# A nanobody against an actinomycete acyl carrier protein

An aspartate stands out at this site, a negative charge on a helix that also displays leucine, isoleucine and alanine. The target was an acyl carrier protein from Actinomycetes, and the binder was a nanobody. All structures and binding outcomes here were predicted by computer, not measured.

Target sequence: MDRNLIRERVVAMLSETLEIPQEELSDEQIDLRDDLGMTSIDFVDLIELLEGHLGRTVNPEELVDVRTIGDAVDLVIALLSSDTIAPGNA

Starting nanobody: QVQLVESGGGLVQPGGSLRLSCAASGFEFSSAHFNWYRQVPGQGLEWVTSILRSGMTLYADSVKGRFTVSRDNPKSTVSLQMNSLKPEDTGVYYCMAVDLSEDLTEHWGQGTQVTVSS

A model of the two together, with the target as the first chain:
């Protein structure tokens, strides 16, 4: 899996949550709060989508330092690493 | 040649502290996430903590408040400060880097043993 695929999935989740066309979300420097106006309710909705895709709980405190789309992509990569690398009998 | 070398493991009594280091070379350190995993005897590999290239940190519930991960980009090192150690923290600790360039390439160290025993 590469970062571009994960970015596409994150952008799709943001587009669904905020009802913004995906083509407007291509710049990773876009700030979620300052540029896109994300509210606390929007973040709750995003967490629920993330939990559905990841199959684990996501604590809101894990998103405190997420500012930009790029930060969100990097966070998802880290969360997937915590899930996909823990085999039962390694 | 990519290398991750863990150090700082050892034997410590319950309640004690250890500081692990992971020295990285052969790739762009600042472009990578770093993870600590541990292999606990009789159990599989368990994720412990992550530090993202931005400096954001994530912790497993079992270590929150006791462990602190940090990175030093100029020195190409990641550190794991482990306080209030418990016998269940015993295991082989691995450093793993995810290169966030094109293919999310994973690089693993060989591990360092941590033993918490009275």

Numbering runs sequentially along each chain, without an antibody numbering scheme. The aspartate was the target's Asp74. Every change was made in the nanobody, on the best design so far.

## R53K + L58W

In CDR2, Arg53 formed a salt bridge with the target's Asp74, and Leu58 lay against the target's Glu62, Leu75 and Ala78. This mutant was predicted to bind far worse. No reliable pose emerged. Lysine may have bridged poorly or tryptophan may have been too bulky, but the effects could not be separated.

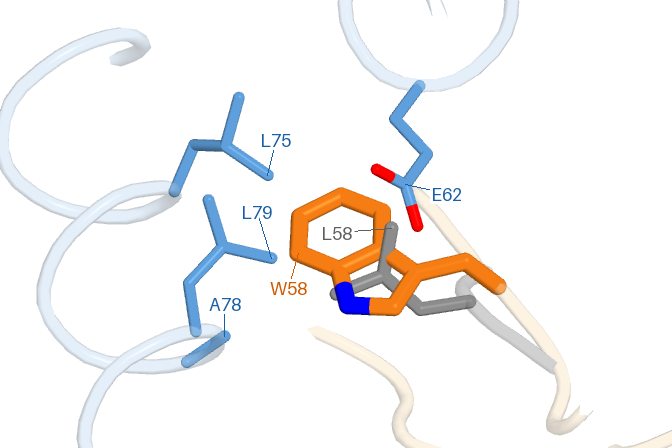
L58W overlaid on the earlier pose near Glu62, Leu75, Ala78 and Leu79, with the old side chain gray, the new one orange and target residues blue. Each close-up shows one of several predicted models, with close polar atoms joined by dashes; only those that persist from model to model count as bonds in the text.

## V98L + D103V + L104I

In CDR3, Val98 grazed the target's Ile77 and Ser81, Asp103 sat near its like-charged Asp2, and Leu104 covered its first three residues and Ile77. On this prediction, the changes would leave binding about the same. Leu98 remained peripheral, Val103 removed the charge, and Ile104 made a backbone hydrogen bond with the target's Met1. The nanobody's His33 lost contact with Ile77, so gains and losses may have cancelled.

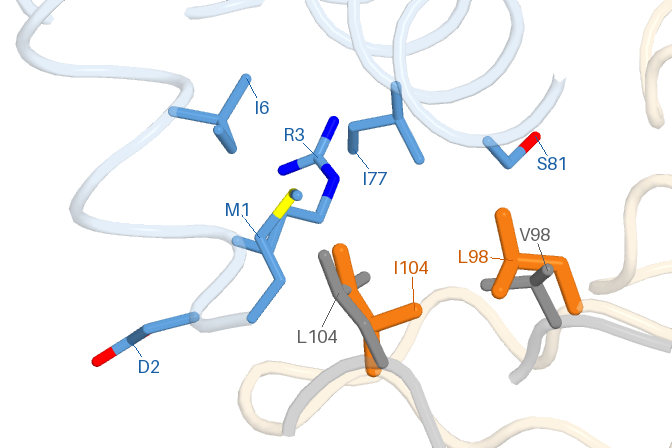
L104I and V98L near the target's Met1, Asp2, Arg3, Ile6, Ile77 and Ser81.

## L58G

Consider removing the Leu58 side chain, which rested on the target's Glu62, Leu75 and Ala78. Predicted binding became far worse, and the complex could not be modelled reliably. Glycine probably left a gap where leucine had buried surface, and may also have loosened the backbone.

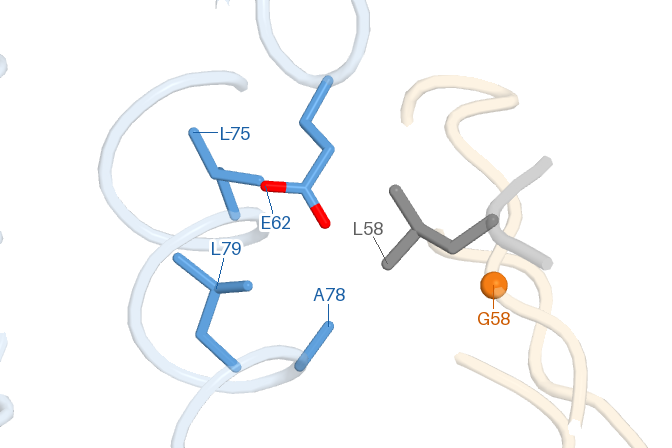
L58G near the target's Glu62, Leu75, Ala78 and Leu79.

## H33L + S54V + L100F

His33 in CDR1 touched the target's Asp74, Ile77 and Ala78 and hydrogen-bonded to Asp74's backbone. Ser54 had no steady partner, and Leu100 touched Ile77. In predicted binding, this mutant was a step backward. Leu33 lost Asp74, Val54 only brushed the target's Asp71, and Phe100 spread across its Arg3, Asp74 and Ile77. Crowding by the ring was one possible cause.

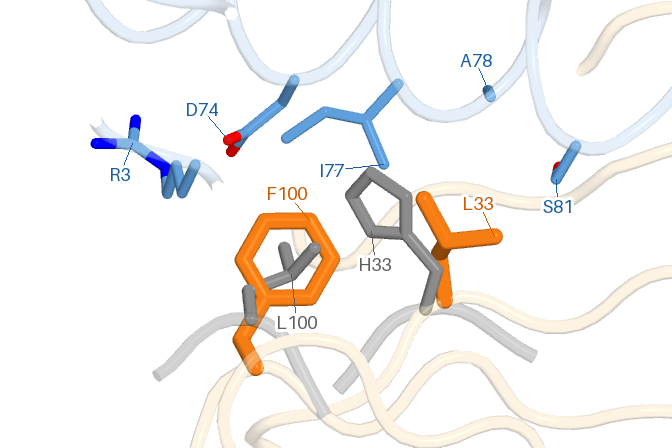
H33L and L100F near the target's Arg3, Asp74, Ile77, Ala78 and Ser81.

## L100A

Leu100 leaned on the target's Ile77. With alanine there, the nanobody was predicted to bind better. Ala100 kept that contact, and its backbone hydrogen-bonded to the target's Arg3, as did the backbone of the nanobody's Glu102. The smaller side chain probably let CDR3 settle closer. This became the best design so far.

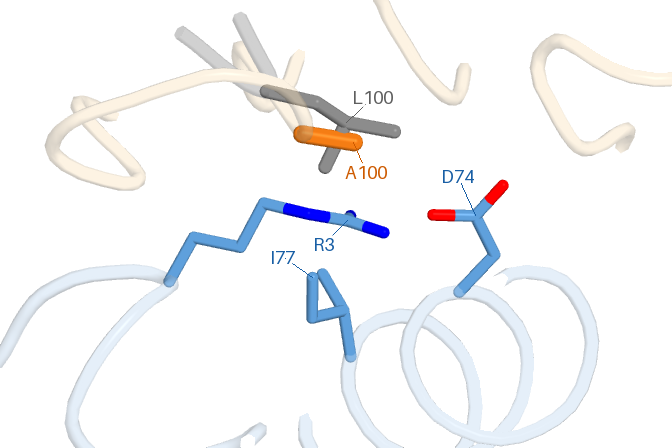
L100A near the target's Arg3, Asp74 and Ile77.

## V98F

Val98 made only glancing contact with the target's Ile77 and Ser81. On this prediction, phenylalanine would weaken binding. The ring reached the target's Met1 and Ile77, but the nanobody's His33 lost Ile77 and Ala78, suggesting that the newcomer displaced a useful neighbor.

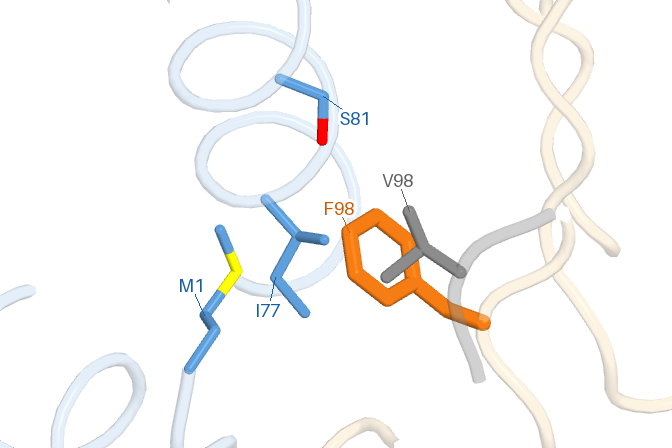
V98F near the target's Met1, Ile77 and Ser81.

## N35I + R53K + D103S

Consider changing Asn35, which brushed the target's Ser81, Arg53, which bridged to Asp74, and Asp103, which skimmed Met1 and Asp2. Predicted binding fell sharply. Ile35 met Ser81 and Lys53 kept the salt bridge, but the nanobody's His33 and Ala100 lost their hydrogen bonds to the target. Keeping the charge pair was not enough, though no single change could be blamed.

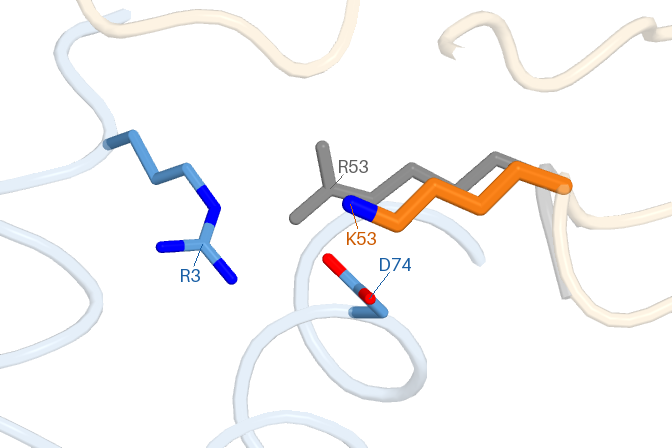
R53K near the target's Arg3 and Asp74.

## V98T

Val98 sat just within reach of the target's Ile77 and Ser81. In predicted binding, the similarly sized threonine was a large step backward. Thr98 found no steady partner, and the nanobody's His33 lost its hydrogen bond and its contact with the target's Ala78. In this setting, the hydroxyl may have been shielded from water without compensation.

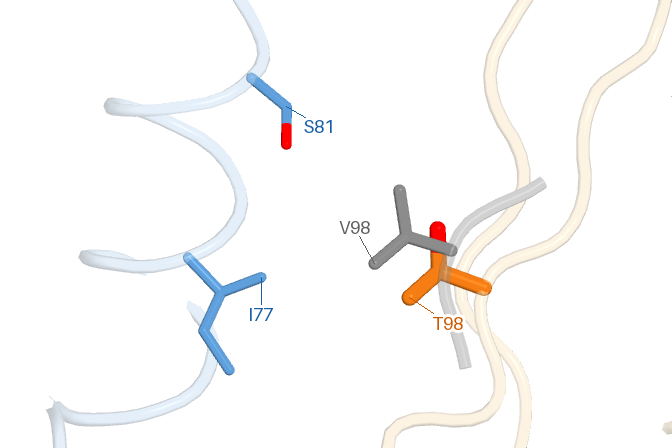
V98T near the target's Ile77 and Ser81.

## H33I + S54N

His33 lay across the target's Asp74, Ile77 and Ala78, while Ser54 had no lasting contact. The mutant was predicted to bind better. Ile33 rested on Asp74 and Ile77, and Asn54 hydrogen-bonded to the target's Asp71 and the backbone of its Asp65. The longer amide plausibly reached partners that serine could not, although neither change was tried alone. Both were carried forward.

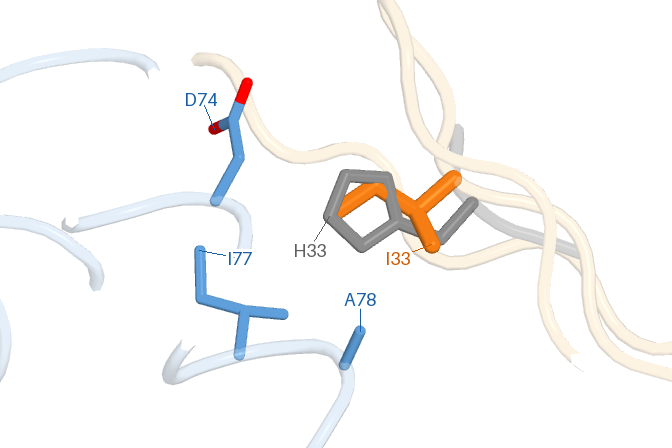
H33I near the target's Asp74, Ile77 and Ala78.

## D103K

Asp103 skimmed the target's Met1 and Asp2. On this prediction, reversing its charge would make little difference to binding. Lys103 was equally peripheral and formed no salt bridge, probably because it stayed largely in water. Aspartate was retained.

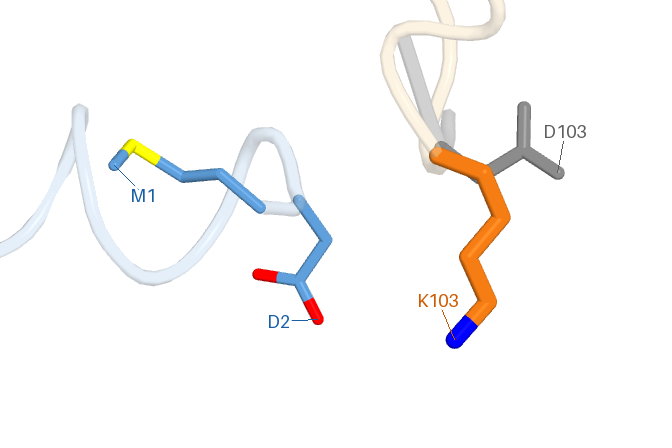
D103K near the target's Met1 and Asp2.

## S50F + V98T + E106K

Consider changing Ser50, which grazed the target's Ala78, Val98, which grazed Ile77 and Ser81, and Glu106, which had no steady partner. Predicted binding improved. Phe50 covered the target's Leu75 and Ala78, apparently taking over from the nanobody's Leu58, and Lys106 lay against Ser81. Thr98 now touched Ile77 and hydrogen-bonded to Ser81. Threonine had been costly alone on an earlier design, so its value seemed to depend on its surroundings. All three changes were kept.

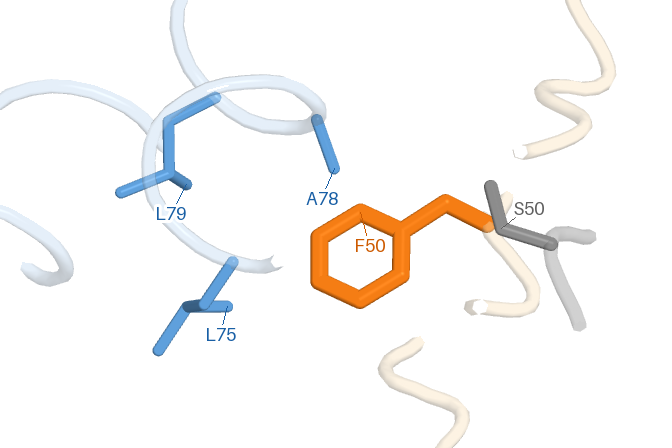
S50F near the target's Leu75, Ala78 and Leu79.

## D103N + L104T

Asp103 still brushed the target's Met1 and Asp2, while Leu104 contacted its Asp2, Arg3, Ile6 and Ile77. In predicted binding, this pair improved on the best design so far. Asn103 stayed peripheral, whereas Thr104 hydrogen-bonded to Met1's backbone and kept Asp2 and Ile77. A small polar side chain may have suited the target's N-terminus, though its effect was not isolated. Both changes were carried forward.

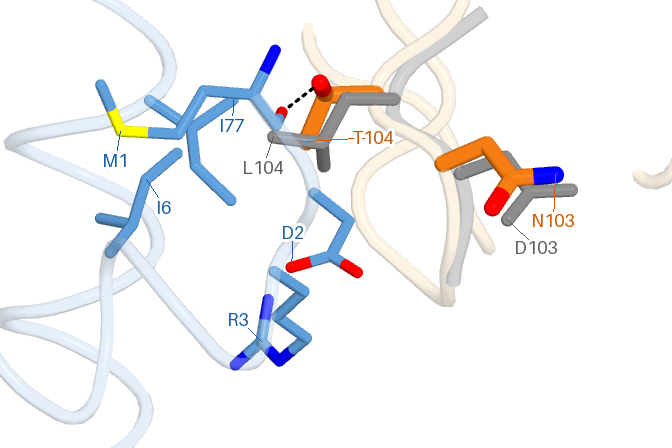
L104T and D103N near the target's Met1, Asp2, Arg3, Ile6 and Ile77.

## R53H + M96I + K106I

Arg53 paired with the target's Asp74, Met96 rested on Ser81, and Lys106 on Ser81 and Thr84. This mutant was predicted to bind far worse. His53 traded the salt bridge for a hydrogen bond, both isoleucines made only slight contact, and the nanobody's Thr98 lost its bond to Ser81. The shorter side chains probably loosened both parts of the interface.

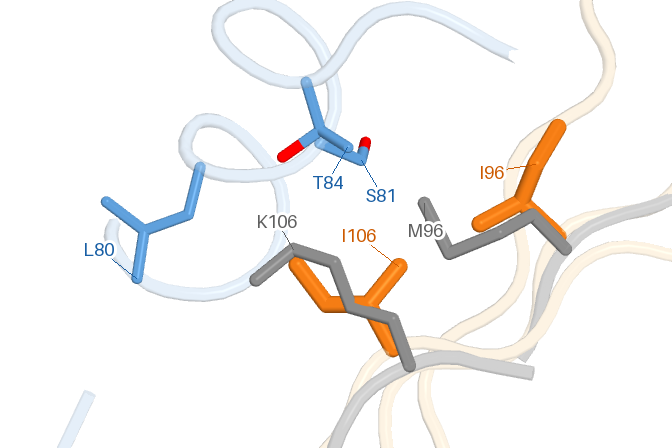
K106I and M96I near the target's Leu80, Ser81 and Thr84.

## F50I + A100Y

Phe50 covered the target's Leu75 and Ala78, and Ala100's backbone bonded to Arg3. On this prediction, the changes would greatly weaken binding. No dependable pose was found. Tyrosine may have crowded the close approach that alanine allowed, and losing the ring at position 50 may also have mattered.

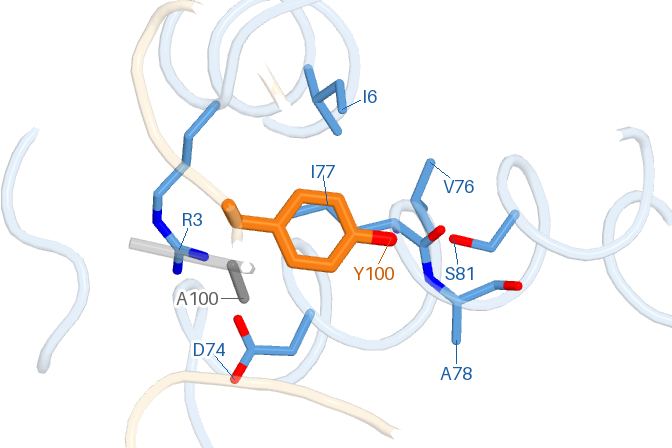
A100Y overlaid on the earlier pose near the target's Arg3, Ile6, Asp74, Ile77 and Ala78.

## R53H

Consider changing only Arg53, which bridged to the target's Asp74 despite the like-charged Arg3 nearby. Predicted binding dropped steeply. His53 still touched Asp74 and hydrogen-bonded to it, but histidine is shorter and mostly neutral. Losing the salt bridge was the likely cost.

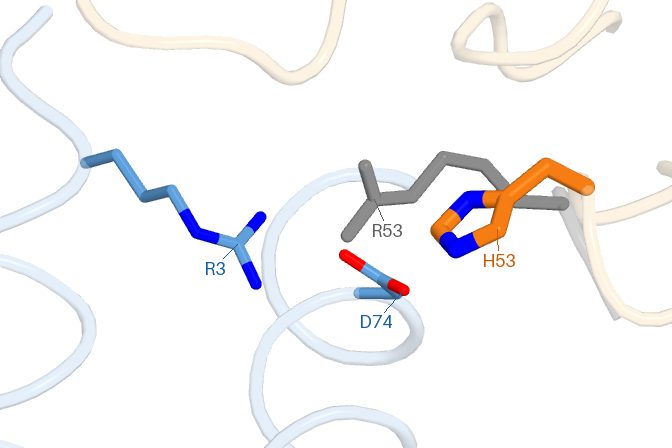
R53H near the target's Arg3 and Asp74.

## N35S + F50L + Y59F

Asn35 brushed the target's Ala78 and Ser81, Phe50 covered Leu75 and Ala78, and Tyr59's backbone bonded to the target's Arg56. In predicted binding, the mutant fell far behind. Phe59 kept the backbone bond, but Ser35 lost steady contact and Leu50 only skimmed the target's Ala78 and Leu79. Poorer coverage of the helix was a plausible cause.

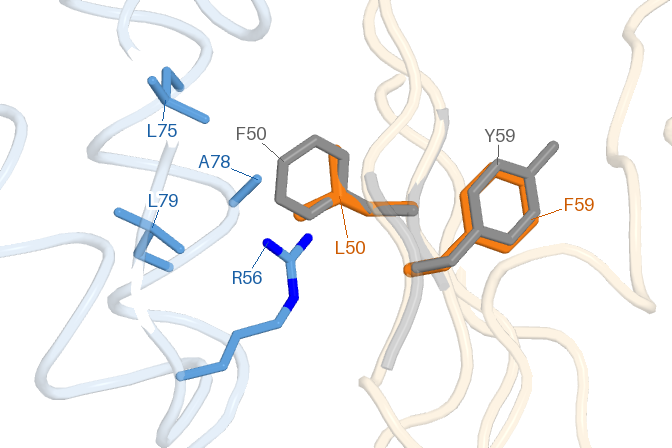
F50L and Y59F near the target's Arg56, Leu75, Ala78 and Leu79.

## A100D

Ala100 bonded through its backbone to the target's Arg3. With aspartate there, the nanobody was predicted to bind worse. Asp100 lost that bond and only brushed Arg3, forming no salt bridge. Its greater size, or its charge near the target's Asp74, may have interfered.

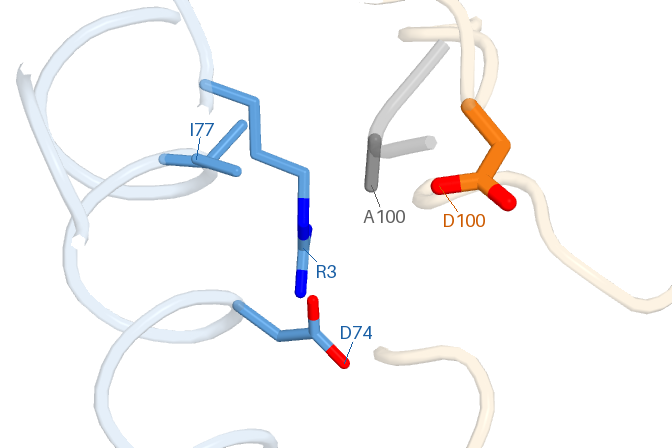
A100D near the target's Arg3, Asp74 and Ile77.

## The final design

The best design overall carried H33I + S50F + S54N + V98T + L100A + D103N + L104T + E106K. It was predicted to bind far better than the starting nanobody, and its interface was modelled with confidence.

Final nanobody: QVQLVESGGGLVQPGGSLRLSCAASGFEFSSAIFNWYRQVPGQGLEWVTFILRNGMTLYADSVKGRFTVSRDNPKSTVSLQMNSLKPEDTGVYYCMATDASENTTKHWGQGTQVTVSS

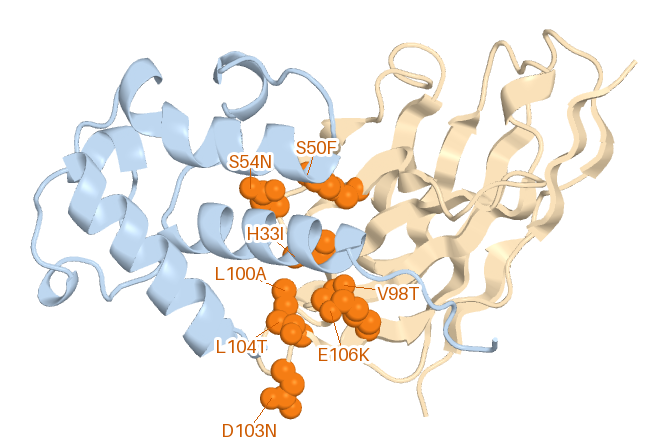
The whole final complex, with the target pale blue, the nanobody pale orange and side chains that differ from the start as orange spheres.

## What this target wants from a binder

The predictions favored arginine at nanobody position 53, paired with the target's Asp74, and alanine at 100, letting the backbone approach the target's Arg3. Single changes supported both choices, as well as keeping a side chain such as leucine at 58.

With less certainty, because the changes came in groups, they favored the nanobody's hydrophobic Ile33 and aromatic Phe50 over the target's Leu75, Ile77 and Ala78. Around that patch they favored polar side chains with partners: Asn54 for the target's Asp65 and Asp71, Thr104 for its Met1 backbone, and Thr98 for its Ser81, with Lys106 alongside. Charge at position 103 seemed to matter little.

The predictions disfavored histidine at 53, glycine at 58, phenylalanine at 98, and bulky or acidic residues at 100. Threonine at 98 appeared to be worth having only where it could make its hydrogen bond.